Biochemist: This site mixes large aromatic and aliphatic side chains with charged and polar ones, so a binder must cover a greasy surface without stranding groups that need water or a partner. The target is a response regulatory domain-containing protein from Actinomycetes, and the design is a 63-residue minibinder.

Target sequence: MTSTEIGHPNAATEAETVDLLIYSDDIDTRRAVIEAVGRRPGKGLPLVRWTESATHAGVVKKVEEGSFALLVLDGEAAKVGGMAISRQLKNEIFQCPPVLILTARPQDAWLATWADADAVVTAPYDPIALQEAVAGLLRAGRQQ

Starting binder: SKKRRYQALVLEYSSAYFNELKRLFAAKYGTNAEMGEKFSAENKKEAKKTLAEIEEKALREVQ

Modelled complex:
Amino acid sequence: MTSTEIGHPNAATEAETVDLLIYSDDIDTRRAVIEAVGRRPGKGLPLVRWTESATHAGVVKKVEEGSFALLVLDGEAAKVGGMAISRQLKNEIFQCPPVLILTARPQDAWLATWADADAVVTAPYDPIALQEAVAGLLRAGRQQ
Amino acid sequence: SKKRRYQALVLEYSSAYFNELKRLFAAKYGTNAEMGEKFSAENKKEAKKTLAEIEEKALREVQ
């Protein structure tokens, strides 16, 4: 009975957290996305830390001041929808993070091409679809 | 700068257009999901044209 004592804490738990942004004027939509993705969206991926914005101005400020690994933008937000914001950020921000857009209908996914978005999830926002989309975009960014 | 003003105009005009599309859908179909396919198909060609016109307008306005 010889057990080797491991003196190191779990480095993966401490070492890597990435920042994600969620934009929606609807708090229930923001909560649903955060809950569906969880703290670790998939095996081998970092922990995630969410920043929320209910306004377009908040998105721009936070993206300019921060360093996000992924942006989730609600295409159905009331005043400024995520499609228009995605188009703006992709054209204004150097090396803009990947963008996931939430849409109300599958037929509107073609707008994501105009918006230069990287992925789309259509309502009702199935938690598995949300988690898979976020994990997929994070993995793609890390394969650089 | 001219580039930032251009993108701000595109944002303003495109978001207004998307909001109009949402209002037109709600007015015509309410919450009927089946009609969402018909609405989107009927509007895709016009939407592509409108988005191009929005960009052209924004370009003219920043000169």

How do they meet?

Structural biologist: The binder's first helix lies against target V80, M83, A84 and W114, and its second reaches Q107, W110 and W114. Nothing here has been made or assayed; structures and outcomes alike are computed. Every residue we name from 56 upward is the target's, and lower numbers are the binder's. Each mutant is built on and compared with the baseline, the best design so far.

Biochemist: What does Q7H+S14V do in the first helix?

Structural biologist: Predicted affinity decreases sharply. Q7 rests against target N91 and E92, and S14 against W114, but the mutant cannot be placed reliably. Neither replacement can be blamed separately.

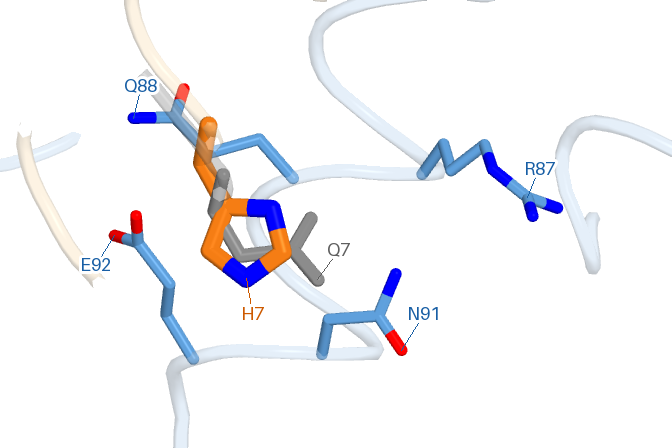
Q7H near target R87, Q88, N91 and E92, with the old side chain gray, the new one orange and target residues blue. Dashes in these pictures mark polar contacts in a single prediction; only those that persist from model to model count as bonds in the text.

Biochemist: And E37L, in the second helix?

Structural biologist: It scores far below the baseline. E37 lies against target Q107, which leucine only grazes. S15 also loses V80, and K22 its hydrogen bond to the A77 backbone. A hydrocarbon may be a poor neighbor for that polar amide.

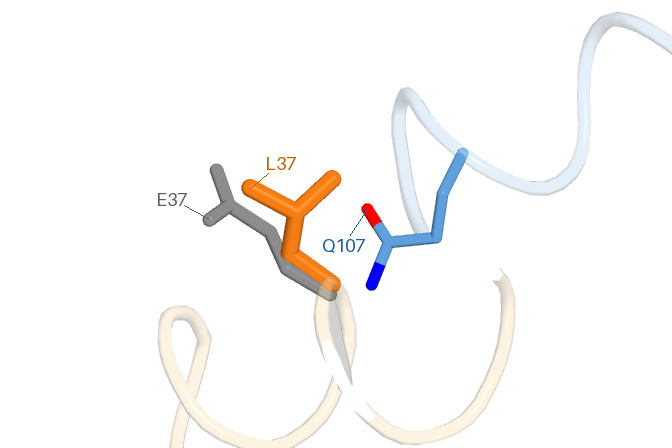
E37L beside target Q107.

Biochemist: What about L51A, further along that helix?

Structural biologist: There is a large decrease in predicted affinity. L51 sits against target W114, and with alanine no dependable binding arrangement emerges. A methyl group probably covers too little of the indole ring.

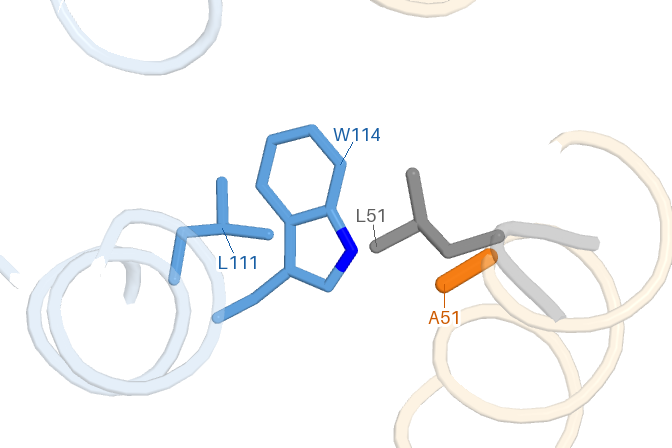
L51A laid onto the earlier pose, with target L111 and W114.

Biochemist: R4E reverses a charge early in the first helix. What follows?

Structural biologist: It scores about level with the baseline, so R4 stays. Its salt bridge to target E64 disappears, and E4 finds no steady partner. The binder shifts, loosening contacts with N91 and W114, while K3 pairs with E64 and Q7 hydrogen-bonds to E64 and E92. Those gains may offset the losses.

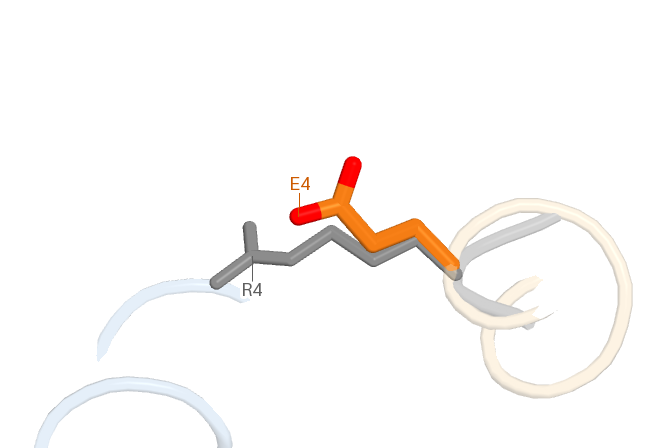
R4E, with the old binder laid onto the new pose and no target residue close enough to draw.

Biochemist: How does S15D+K44W fare, changing both helices?

Structural biologist: It scores far below the baseline. S15 originally touches target V80, and K44 lies along W110; the mutant has no trustworthy placement. A carboxylate beside valine could be costly, as could tryptophan's bulk, but the effects are not separated.

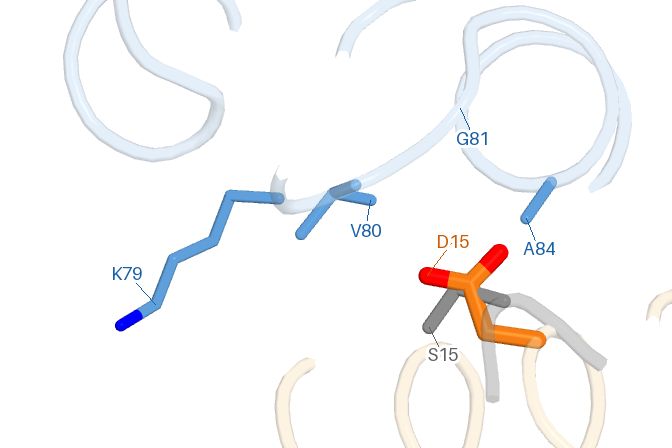
S15D near target K79, V80, G81 and A84.

Biochemist: And K22H+E37N?

Structural biologist: Predicted affinity decreases steeply. In the baseline, first-helix K22 hydrogen-bonds to the target's A77 backbone while E37 meets Q107. Shorter side chains might not reach, though the mutant's position is too uncertain to tell.

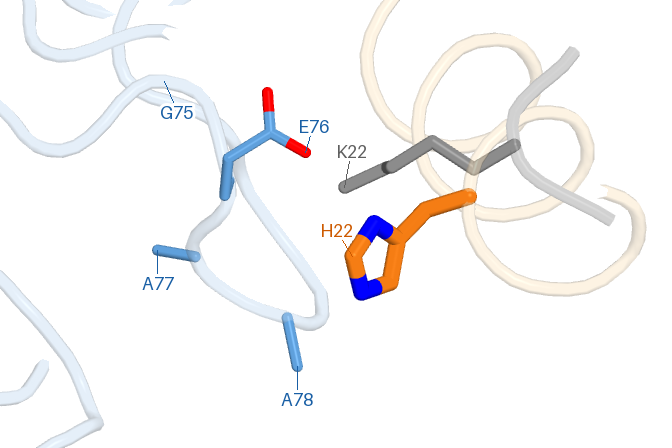
K22H near target G75, E76, A77 and A78.

Biochemist: What happens with K48L in the second helix?

Structural biologist: This mutant scores below the baseline. Leucine contacts target W110 as lysine does, while the distant K22 loses its bond to A77. The local contacts don't explain the decrease.

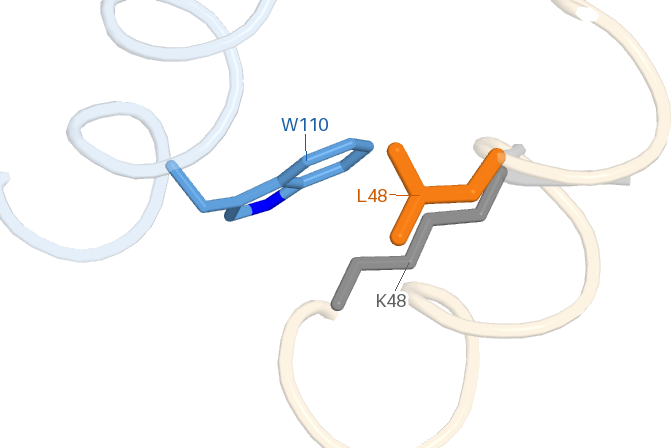
K48L beside target W110.

Biochemist: How about S15M+E37H?

Structural biologist: Predicted affinity decreases greatly. Methionine keeps target V80 and adds A84, but histidine gives up Q107. The binder moves, bringing L21 to W110 and K22 to D108 while taking V10 and S14 off W114. Either replacement could be responsible.

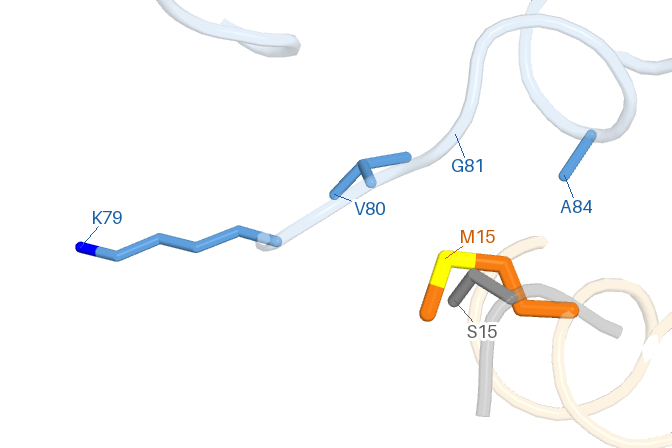
S15M near target K79, V80, G81 and A84.

Biochemist: And E37N+E55Y, both in the second helix?

Structural biologist: It scores below the baseline. N37 has no lasting hold on target Q107. Y55 hydrogen-bonds to N91, whereas E55 forms a salt bridge with R87 and a hydrogen bond to W114. The binder also shifts, pairing K22 with E76 but separating V10 and S14 from W114, so the lost charge pair is only one possible cause.

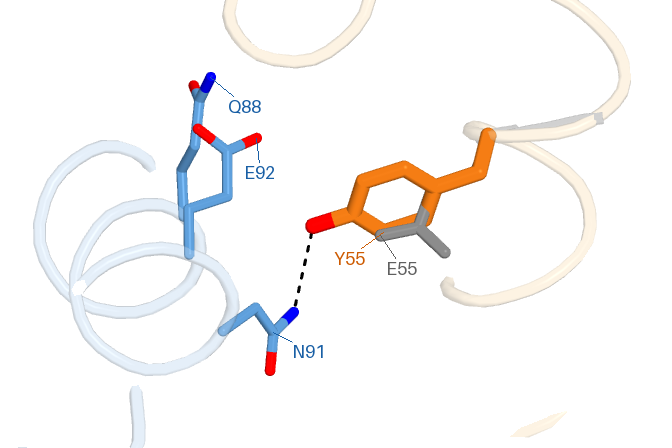
E55Y near target Q88, N91 and E92, with the old binder laid onto the new pose.

Biochemist: What does Q7N+A47F do?

Structural biologist: Predicted affinity increases, and this becomes the baseline. N7 keeps target E92 but loses N91, while second-helix F47 meets W110, as alanine does. S15 lets go of V80, and K22 of A77. A phenyl ring could cover tryptophan better than a methyl group, although this pair cannot establish which replacement helps.

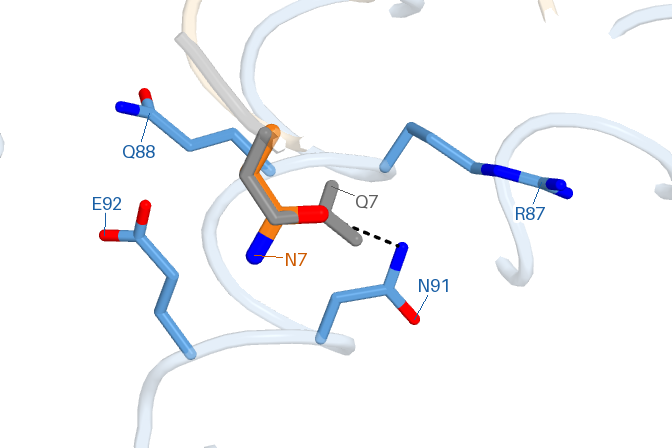
Q7N near target R87, Q88, N91 and E92.

Biochemist: And L11G, in the first helix?

Structural biologist: It scores above the baseline and is carried forward. L11 nestles among target H56, V80, A84, I85 and Q88, a surface glycine only skims. The binder settles differently: N7 hydrogen-bonds to Q88, and S15 regains V80 and bonds to the G81 backbone. Meanwhile K3 loses N91, R4 loses E64 and V10 leaves W114. Glycine usually destabilizes helices, but removing the side chain may let this one approach closely enough for the new bonds.

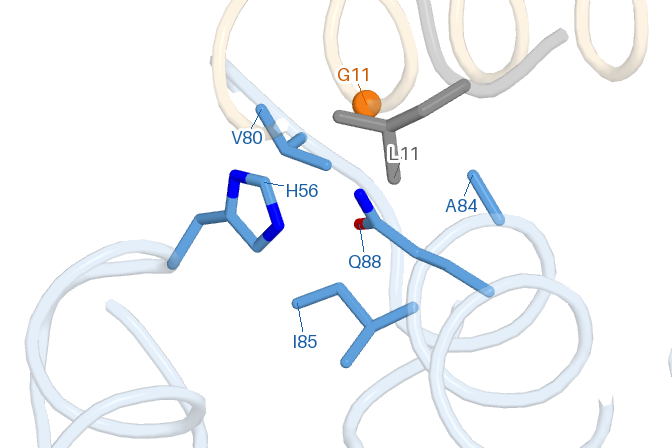
L11G near target H56, V80, A84, I85 and Q88.

Biochemist: In that arrangement, how does V10Y+K22H do?

Structural biologist: It scores far below the new baseline. Tyrosine lies against target Q88, which V10 only brushes. K22 now has a salt bridge to E76 and contacts D108 and L111; histidine instead hydrogen-bonds to R105 and D108. Losing lysine's reach and charge may hurt in both mutants containing K22H, but neither isolates it.

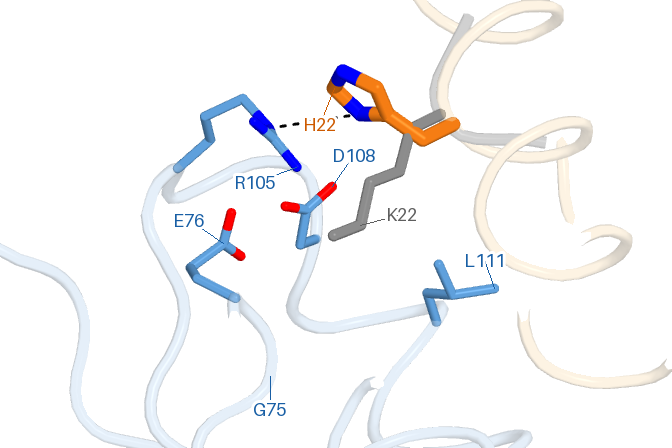
K22H near target G75, E76, R105, D108 and L111.

Biochemist: What about S15V alone?

Structural biologist: Predicted affinity decreases sharply. Serine touches target V80 and bonds to the G81 backbone, while valine scarcely meets V80 and A84. F18 also loses L111, though E55 regains its salt bridge to R87. This spot seems to suit a small, neutral hydroxyl side chain, consistent with the aspartate and methionine mutants.

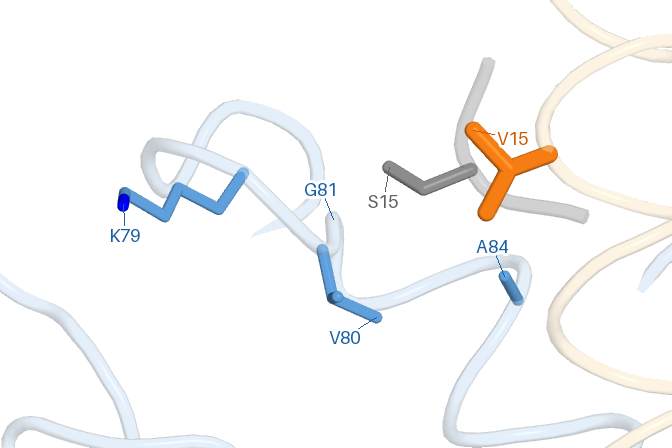
S15V near target K79, V80, G81 and A84.

Biochemist: And A8N+F47Y, one in each helix?

Structural biologist: It scores far below the baseline. N8 makes fuller contact with target H56 than alanine does, and Y47 touches W110 and W114 where F47 now meets only W114. Elsewhere, F18 loses A115, L21 loses L111 and loop residue T31 loses Q107. The added bulk may disturb the wider fit.

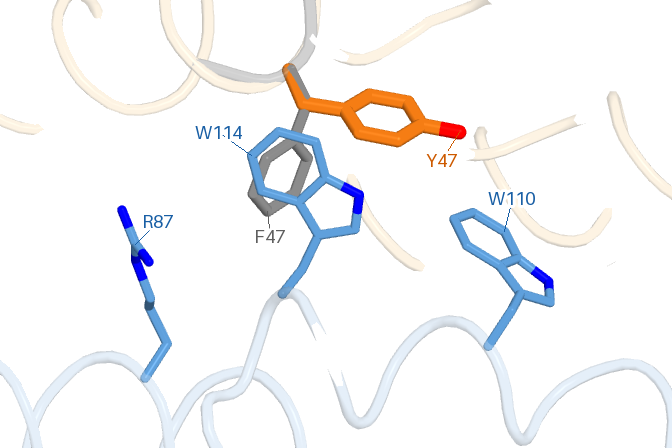
F47Y near target R87, W110 and W114.

Biochemist: What comes of V10S, in the first helix?

Structural biologist: A large decrease in predicted affinity. V10 only grazes target Q88, yet the serine mutant cannot be positioned with any certainty. So slight a contact doesn't explain the result.

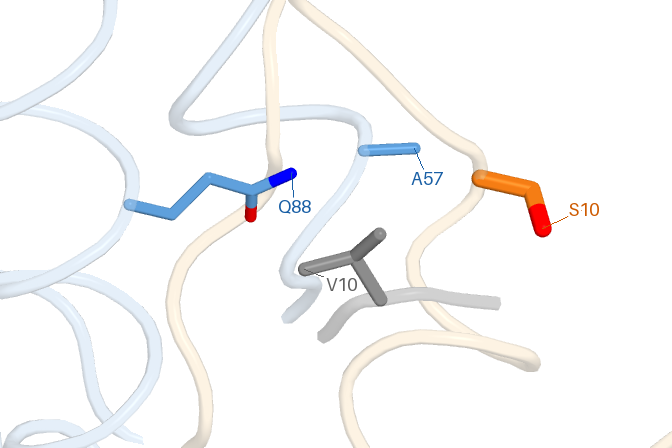
V10S laid onto the earlier pose, with target A57 and Q88.

Biochemist: And N7Q, restoring glutamine?

Structural biologist: Predicted affinity increases, and the replacement is kept. N7 hydrogen-bonds to target Q88 through both backbone and side chain. Q7 retains the backbone bond while its side chain bonds to E64, and R4 recovers its salt bridge there. The extra methylene plausibly supplies the reach.

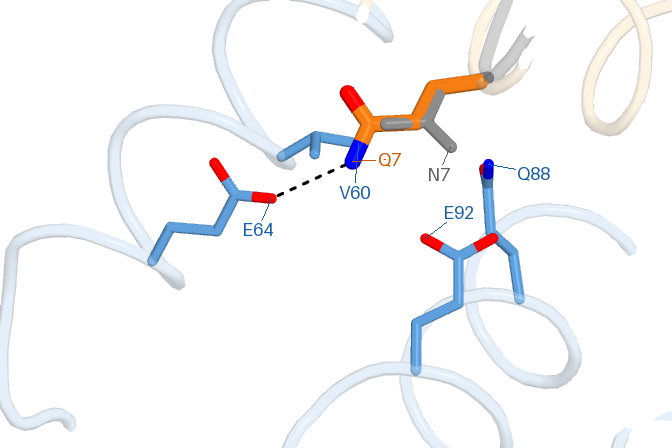
N7Q near target V60, E64, Q88 and E92.

Biochemist: Which design scores highest overall?

Structural biologist: That one, which differs from the start by L11G+A47F. It scores far above the starting binder, and its interface is predicted with confidence.

Its sequence: SKKRRYQALVGEYSSAYFNELKRLFAAKYGTNAEMGEKFSAENKKEFKKTLAEIEEKALREVQ

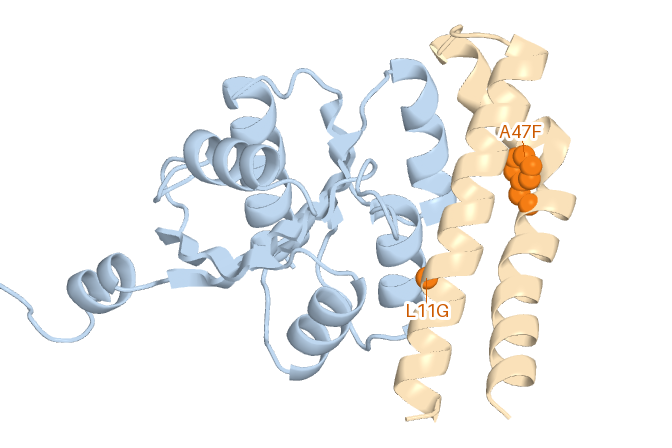
The whole final complex, with the target pale blue, the binder pale orange and the changed positions, G11 and F47, as orange spheres.

Biochemist: So what does this target want from a binder?

Structural biologist: The predictions favor hydrophobic cover in the middle: binder F18 among target M83, A84, L111, W114 and A115; L21, F25 and F39 against W110; F47 across W110 and W114; and L51 against W114. Facing V80 and A84, they favor small residues, with glycine at 11 and serine at 15 bonding to the G81 backbone.

Around that core, they prefer long polar side chains: K3, R4 and Q7 toward target E64, K22 toward E76, and E55 toward N91. They disfavor valine at 15 and serine at 10 and, in the starting arrangement, alanine at 51 or leucine at 37 or 48. Histidine at 22 and tyrosine at 47 are suspect, though seen only alongside other replacements. An added local contact seems to help only if the rest of the modelled interface still fits.